# Reshaping a minibinder for a phage terminase small subunit

The target was the small subunit of a phage terminase from Bacillota, or possibly one domain of it.

Target sequence: MEETQKKQEKTKEQKIASEKRRLNGIFKELDENVKKTVKSLIEEAAFMAVSLTELQEKINEKGYTEEYQNGANQKGVKKASEVEIYNTMIKNYMAVIKQLTDLLPKENKTKGESRDGFEEFINGRED

Starting minibinder, 70 residues: SSSSSSARARLELFRRAFDAAVEALDSGGSLLSGDDPNFRELARSIVEEASDTDDKTLREFASVLRRFLS

Here is the predicted structure of the unmutated complex.
Amino acid sequence: MEETQKKQEKTKEQKIASEKRRLNGIFKELDENVKKTVKSLIEEAAFMAVSLTELQEKINEKGYTEEYQNGANQKGVKKASEVEIYNTMIKNYMAVIKQLTDLLPKENKTKGESRDGFEEFINGRED
Amino acid sequence: SSSSSSARARLELFRRAFDAAVEALDSGGSLLSGDDPNFRELARSIVEEASDTDDKTLREFASVLRRFLS
């Protein structure tokens, strides 16, 4: 019989390190050249993923929260800096995720003989 | 059964980004314009890859993404 230990709080740095490890695992089966190429992107993605979660929590907590409103020209949060940072960071996060995804190899690439919609459209006229 | 490991990796990256984008749109009066261009391009890439694969799970997810893209 084992006693379950109480868990401790994770710091932001610990959460970032955990996310970096998860992202590195996605690329672990690839060549070292690819892993070197994605290393800084993974670091940026991990930082942003954790930071976005923390920003959302802060917005929700101040959402005790007086002035959190929907729509244009939010007065309450006064367009709090956290909201503006969040909106910018989520766009950058998406861009980094896209770059990472583009660096994953594709099994059947359109790069050679894939069926493009254009060619299939032309050939499919014979209905 | 399938062997679309790179497509699975794309899905793993995409799903987390998708969840984050949806939460941002819901919670904060975000100015994200509904569909992020990078998000849409990534989803389109997955849909294209799924049309040529045997992975039925990936094809079903691509079907959902296709509705989201429209």

The site lay mostly along the target's helices. It offered hydrophobic side chains such as Ile26, Phe27, Met94, Ile97 and Leu100, interspersed with tyrosines and with polar or charged residues such as Glu19, Gln56, Asn87 and Lys98. The starting binder had no reliably modeled position on this surface. All structures here were computed rather than measured, so every effect on binding is a prediction.

## Arg10 to Leu

The first variant replaced Arg10, in the binder's first helix, with Leu. The arginine had no established partners. Under this replacement, predicted affinity moved downward. The binder still could not be placed reliably, leaving the loss unexplained, and the starting design remained the incumbent, the best design so far.

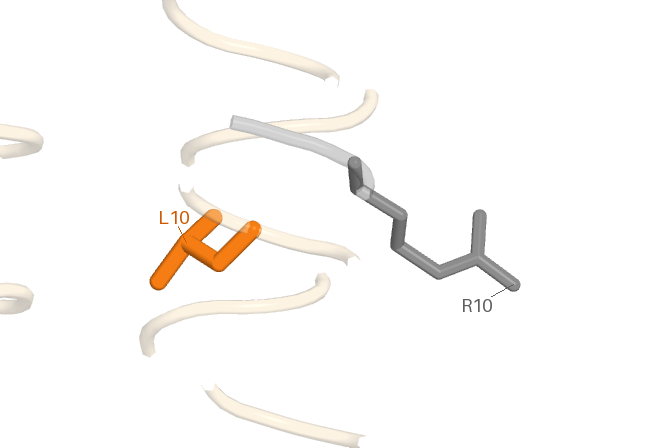
Arg10 to Leu, with the old binder laid onto the new pose, the old side chain gray and the new one orange; target residues, blue in other close-ups, are too distant to appear. In every panel, a dashed line is a polar contact in that particular model; the text counts only contacts that most of the models share.

## Arg10 to Trp

The same arginine was next exchanged for a large aromatic residue. With Trp introduced, binding was predicted to weaken. Again no dependable pose emerged, so there were no contacts to explain why neither hydrophobic residue helped.

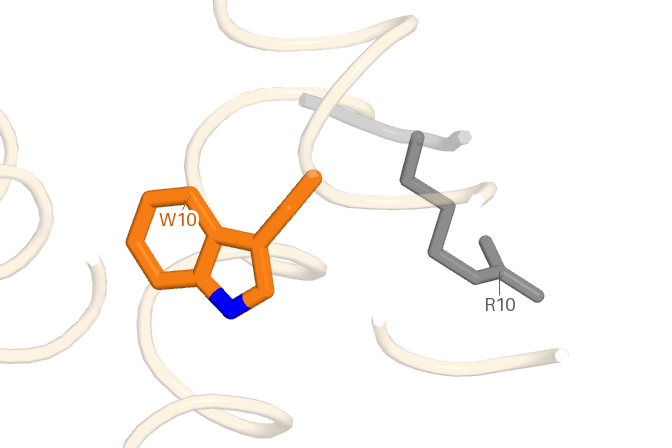
Arg10 to Trp, with the old binder laid onto the new pose and no target residue near enough to draw.

## Glu23 to Arg

This replacement reversed a charge farther along the first helix, where the glutamate's partners were unknown. The variant came out as a likely tighter binder and became the incumbent. The complex could now be modeled with confidence, with Arg23 resting against the target's Gln56. Arginine's long reach may have suited this polar neighbor, although that contact alone hardly explained why the whole binder settled.

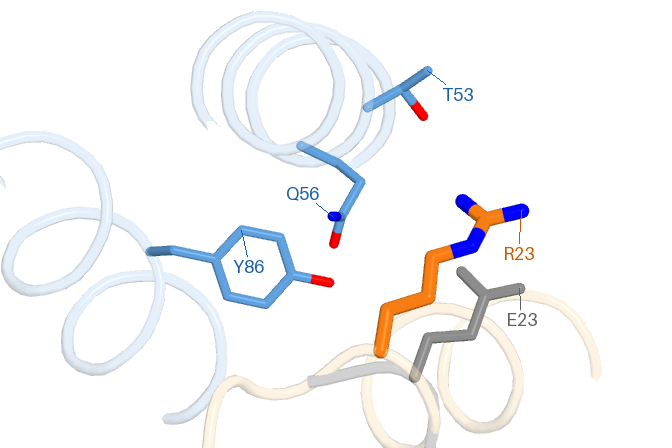
Glu23 to Arg, with target residues Thr53, Gln56 and Tyr86.

## Ala17 to Gly

The binder's Ala17, in the first helix, lay against the target's Tyr93 and Met94. Once it was trimmed to Gly, binding was expected to decrease relative to the incumbent. The pose became uncertain, perhaps because glycine left no side chain to meet that hydrophobic surface.

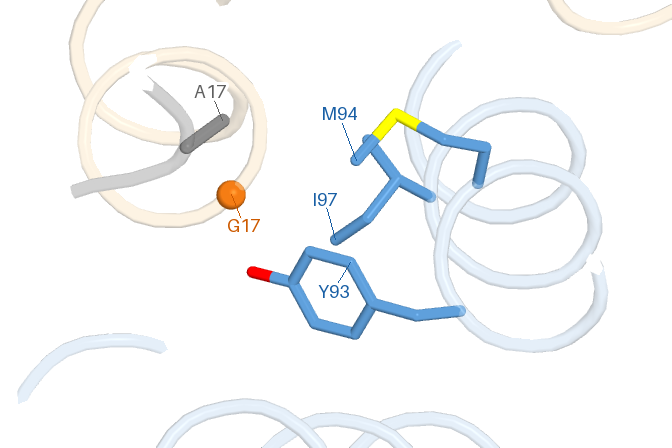
Ala17 to Gly, with target residues Tyr93, Met94 and Ile97.

## Ala21 to Met

One helical turn along, Ala21, which only grazed the target's Ile90, became Met. Of the two designs, the better predicted binder was the incumbent. The variant had no reliable placement, suggesting that a light contact need not mean room for a longer side chain.

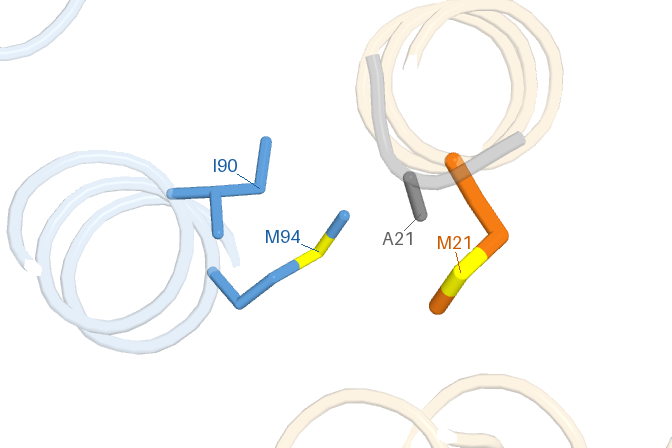
Ala21 to Met, beside the target's Ile90 and Met94.

## Leu13 to Phe

Leu13, in the binder's first helix, nestled among the target's Ile26, Phe27, Leu100, Thr101 and Leu104. Benchmarked against the incumbent, the Phe variant ranked far lower for predicted binding. No convincing pose remained. Both residues are hydrophobic, so the likely problem was shape, with a rigid ring fitting poorly where a branched chain had sat.

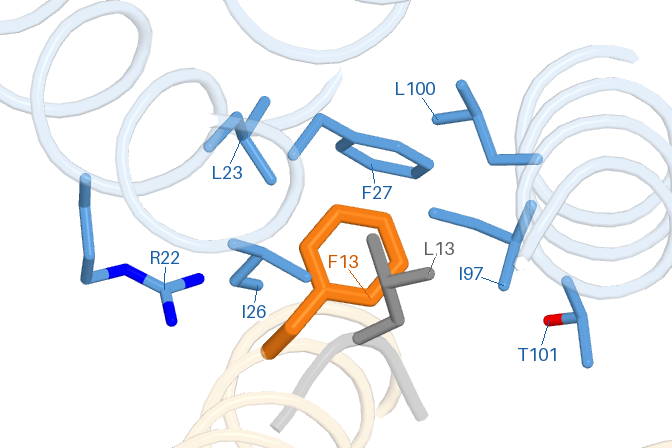
Leu13 to Phe, among target residues including Ile26, Phe27, Leu100 and Thr101.

## Phe39 to Tyr

Phe39, in the binder's second helix, leaned on the target's Met94. Under its replacement with Tyr, predicted affinity fell sharply. The model no longer settled on a placement. Tyrosine adds only a hydroxyl, which may have been crowded or buried without a hydrogen-bond partner.

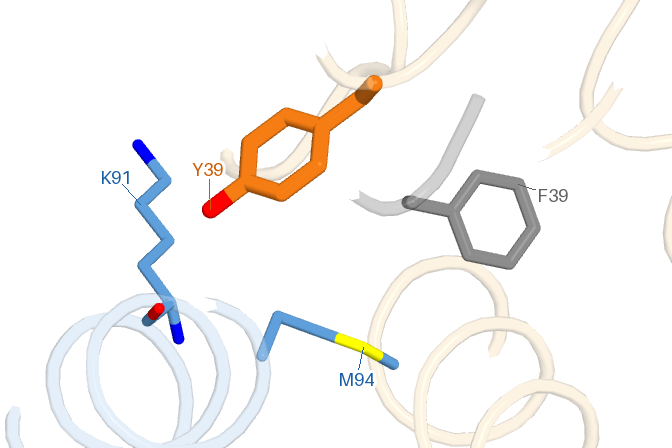
Phe39 to Tyr, laid onto the earlier pose, with the target's Lys91 and Met94.

## Glu12 to Ile, Leu13 to Tyr, Ala20 to Thr and Leu42 to His

In the first helix, Glu12 touched the target's Ile26 and Leu13 occupied its hydrophobic pocket, while the backbones of Glu12 and Ala20 hydrogen-bonded to the target's Arg22 and Tyr86, respectively. In the second, Leu42 met the target's Ile97, Lys98 and Thr101.

With all four replacements introduced, binding was predicted to weaken greatly. The pose was unresolved. Exchanging two interface leucines for polar rings was a plausible cause, but no single replacement could be blamed.

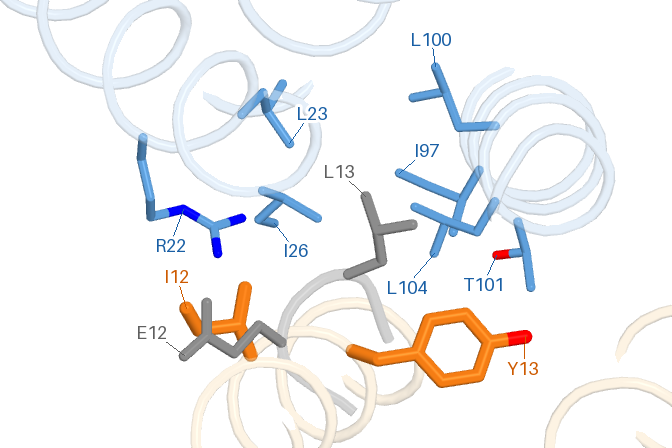
Leu13 to Tyr and Glu12 to Ile, laid onto the earlier pose, with target residues including Arg22, Ile26 and Leu100.

## Ser5 to Arg

Ser5, near the beginning of the first helix, had no lasting contact with the target. The Arg variant was predicted to bind more loosely than the incumbent. It also lacked a trustworthy pose, and the contacts offered no explanation.

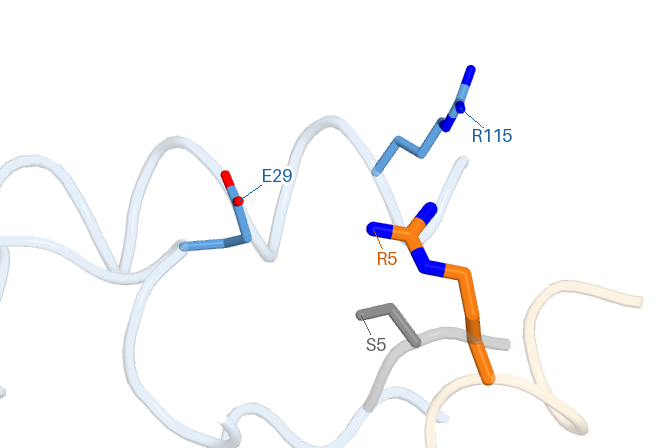
Ser5 to Arg, with the target's Glu29 and Arg115.

## Leu13 to Trp

This variant returned to the leucine held between the target's Ile26, Phe27 and Leu100. Once Trp took its place, binding was expected to drop far below the incumbent's. The binder lost its defined position, as it had with Phe, supporting the inference that the pocket could not accommodate a bulky ring.

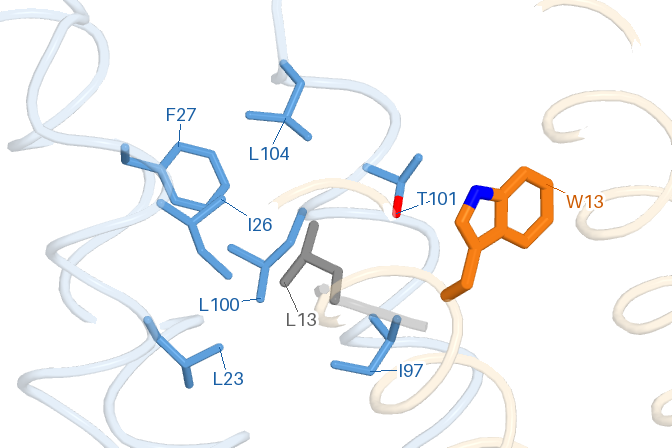
Leu13 to Trp, laid onto the earlier pose, with target residues including Ile26, Phe27 and Leu104.

## Ala17 to Trp

Here Trp replaced the small alanine facing the target's Tyr93 and Met94. Between incumbent and variant, the prediction favored the incumbent. No secure pose was found. Together with the Gly result, this suggested a space that rewarded some packing but had limited room.

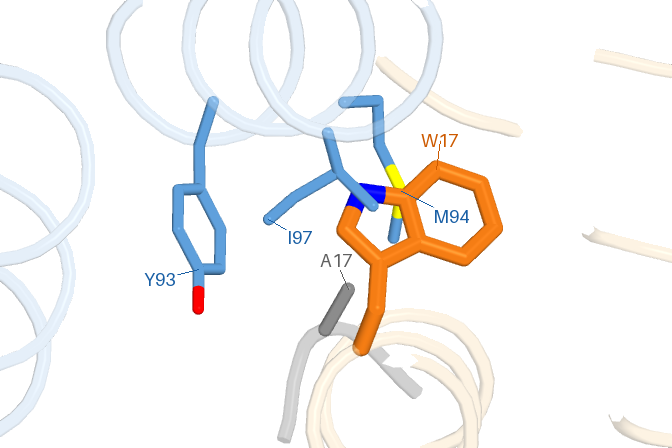
Ala17 to Trp, laid onto the earlier pose, with the target's Tyr93, Met94 and Ile97.

## Leu13 to Met

Met brought a flexible, unbranched chain to Leu13's pocket beside the target's Ile26 and Leu100. Set against the incumbent, the variant ranked lower for predicted binding. Its placement was uncertain, though the loss was milder than with Phe or Trp. Methionine may have adapted better than a ring while still failing to reproduce leucine's fit.

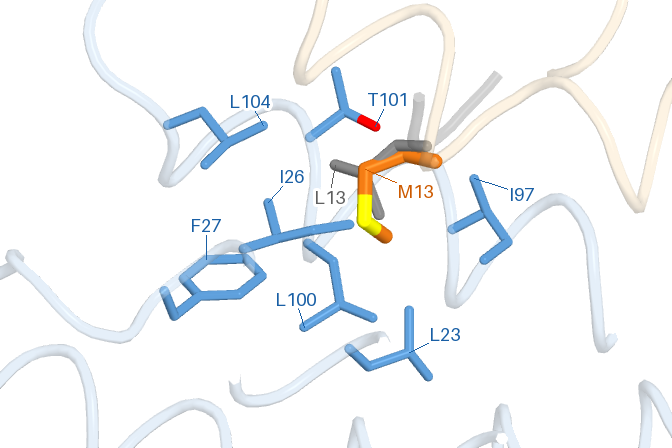
Leu13 to Met, with target residues including Leu23, Ile26, Phe27 and Leu100.

## Asp36 to Gln

Asp36, in the loop between the binder's first two helices, only brushed the target's Lys91 and Met94. Under its replacement with Gln, predicted affinity moved upward, and the variant became the incumbent, carrying both Arg23 and Gln36.

Gln36 packed against the target's Met94, while the binder's Ala17 and Asn38 lost touch with it. A longer, neutral side chain plausibly suited methionine better than a carboxylate did. Farther away, the binder's Arg16 gained hydrogen bonds to the target's Thr53 and Ala49 backbone, packed against Ala49, and no longer sat close to the like-charged Arg22. These adjustments may also have contributed.

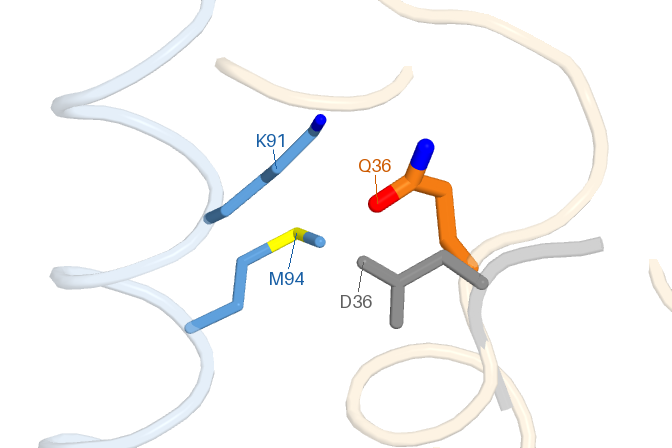
Asp36 to Gln, with the target's Lys91 and Met94.

## Arg16 to Ala, Ser27 to Asp, Glu41 to Ala and Val47 to Ile

Besides those hydrogen bonds, Arg16 formed a salt bridge with the target's Glu19. Ser27, in the loop, touched the target's Tyr64. In the second helix, Glu41 paired with the target's Lys98, while Val47 had no consistent partner across the interface.

With these replacements introduced, modeled binding weakened severely. The binder could no longer be positioned reliably. Losing the salt bridges and Arg16's hydrogen bonds was a likely reason, though the individual effects could not be separated.

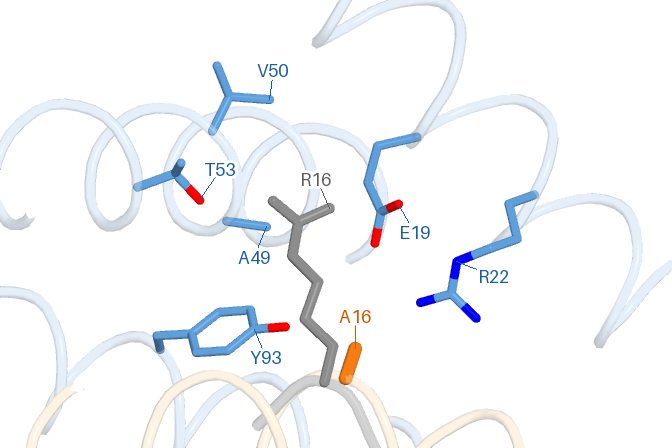
Arg16 to Ala, with target residues including Glu19, Arg22, Ala49 and Thr53.

## Ser45 to Thr

Ser45, in the second helix, made no persistent contact with the target. The Thr variant emerged as a likely looser binder than the incumbent. Thr45 found no partner either. Elsewhere, Glu12 gained a salt bridge to the target's Arg22, and Ala17 and Asn38 regained the target's Met94 as Gln36 lost it. This mixed exchange did not clearly explain the decline.

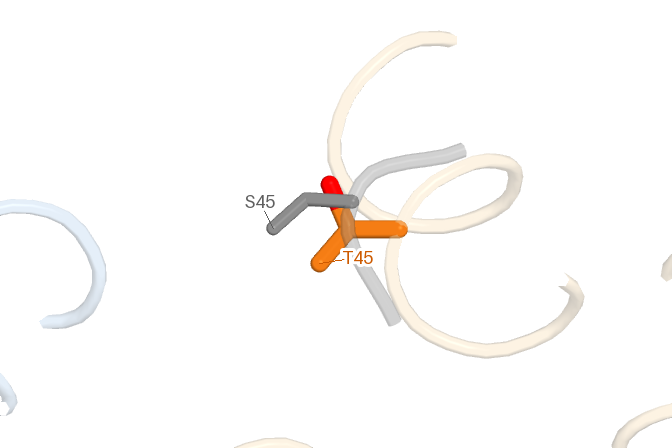
Ser45 to Thr, with no target residue near enough to draw.

## Ser33 to Met

Ser33, in the binder's loop, also lacked a steady target partner. Once it became Met, binding was expected to stay about level, and the incumbent was kept. The pose shifted, with Met33 grazing the target's Asn87. The binder's Leu32 and Ala17 picked up the target's Tyr86 and Met94, respectively, while Leu13 lost Phe27 and Gln36 lost Met94. Gains and losses may have canceled.

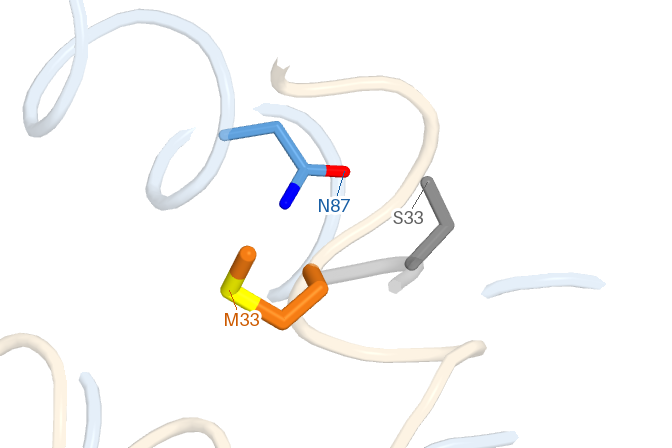
Ser33 to Met, with the old binder laid onto the new pose, beside the target's Asn87.

## Ser6 to Arg, Glu12 to Ala, Ala17 to Pro and Ala24 to Gly

All four positions lay in the first helix. Ser6 hydrogen-bonded to the backbone of the target's Pro105 and touched Glu107. Glu12 met the target's Arg22 and Ile26, Ala17 its Tyr93 and Ile97, and Ala24 its Tyr86. Of the two designs, the better predicted binder by a wide margin was the variant, which became the incumbent.

Arg6 now lay against the target's Lys106. Ala12 kept the backbone hydrogen bond to Arg22 and the packing on Ile26, so neither contact required glutamate. Pro17 spanned the target's Tyr93, Met94 and Ile97, and Gly24 lightly touched its Gln56. In the binder's loop, Leu31 gained contact with Gln56, while Leu32 packed against the target's Asn87 and hydrogen-bonded to it through the backbone.

Proline and glycine usually destabilize helices. Here, proline's compact ring may have supplied packing that Gly17 lacked without the bulk of Trp17, and Gly24 may have let the loop approach. No replacement was tested alone, however, so the credit belonged to the set.

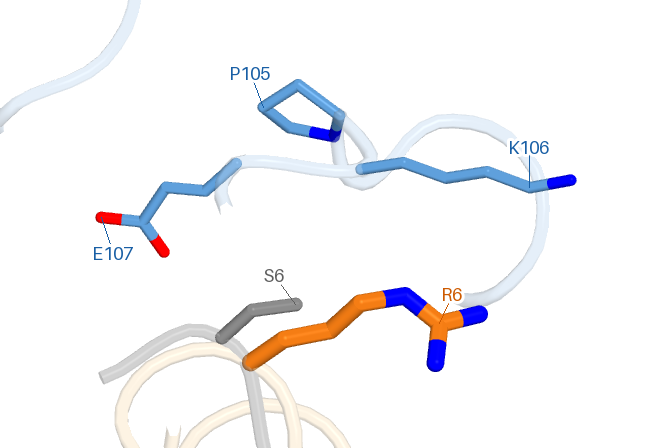
Ser6 to Arg, with the target's Pro105, Lys106 and Glu107.

## Leu42 to Phe

Leu42, in the second helix, rested on the target's Lys98 and Thr101. Compared with the new incumbent, the Phe variant ranked far lower for predicted binding. Its pose was undetermined. The ring may have been too large or rigid to lie against this stretch of target helix.

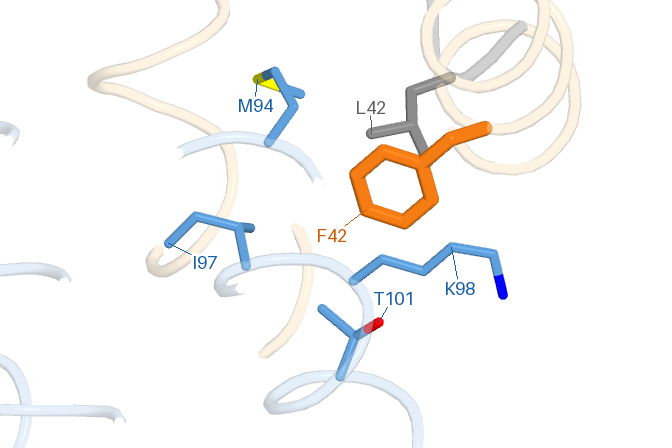
Leu42 to Phe, with the target's Met94, Ile97, Lys98 and Thr101.

## Ser5 to Glu, Leu13 to Met, Phe39 to Met and Leu42 to Lys

Ser5 had no regular partner, whereas Leu13 filled its pocket, Phe39 met the target's Met94, and Leu42 met its Lys98 and Thr101. Under the combined replacements, predicted affinity moved steeply downward. No reliable pose survived. Met13 had already been unfavorable alone in an earlier design, and disturbing the second helix's hydrophobic contacts, with a lysine placed near the target's Lys98, may have added to the cost.

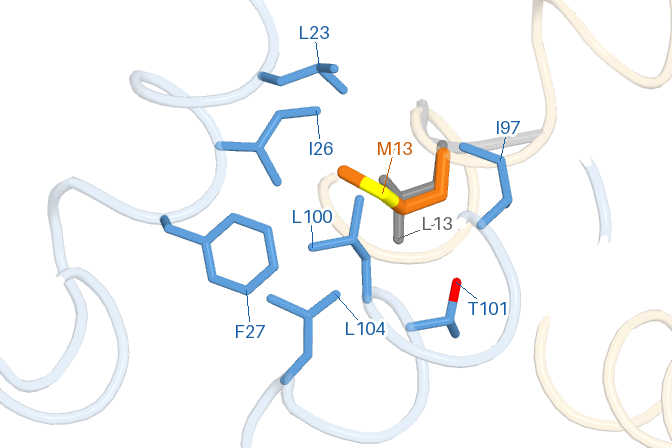
Leu13 to Met, with target residues including Ile26, Phe27, Thr101 and Leu104.

## The best design

The best design came from the variant combining Ser6 to Arg, Glu12 to Ala, Ala17 to Pro and Ala24 to Gly, which inherited Glu23 to Arg and Asp36 to Gln. It was predicted to bind far better than the start, with a confidently modeled interface.

Final sequence: SSSSSRARARLALFRRPFDAAVRGLDSGGSLLSGDQPNFRELARSIVEEASDTDDKTLREFASVLRRFLS

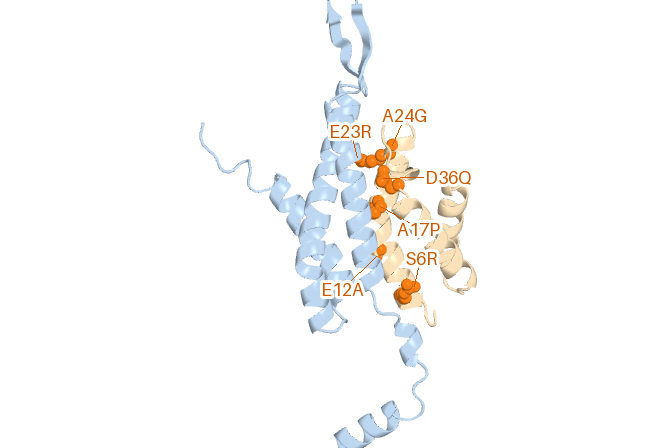
The whole final complex, with the target pale blue, the binder pale orange and side chains that differ from the start as orange spheres.

## What this target wants from a binder

The predictions favored closely fitted hydrophobic side chains. Binder position 13 did best with Leu, seated among the target's Ile26, Phe27, Leu100, Thr101 and Leu104. Phe was preferred to Tyr at 39, against the target's Met94, and Leu to Phe at 42, against its Lys98 and Thr101. Position 17 suited a compact residue facing the target's Tyr93, Met94 and Ile97: Ala, or Pro alongside Arg6, Ala12 and Gly24.

Around these, the predictions favored long polar side chains, with Arg23 beside the target's Gln56 and neutral Gln36 over its Ile90, Lys91 and Met94. Arg16, which engaged the target's Glu19, Ala49 and Thr53, looked worth keeping, though it was never changed alone. Binder loop residues 30 to 33 extended the interface across the target's Tyr64, Tyr86 and Asn87.

The predictions argued most strongly against aromatic rings at binder positions 13 and 42 and an added hydroxyl at 39. They also disfavored Met at 13 or 21, Gly or Trp at 17, and Leu or Trp at 10. Even Ser5 and Ser45, with no steady target contacts, could not be assumed free to change.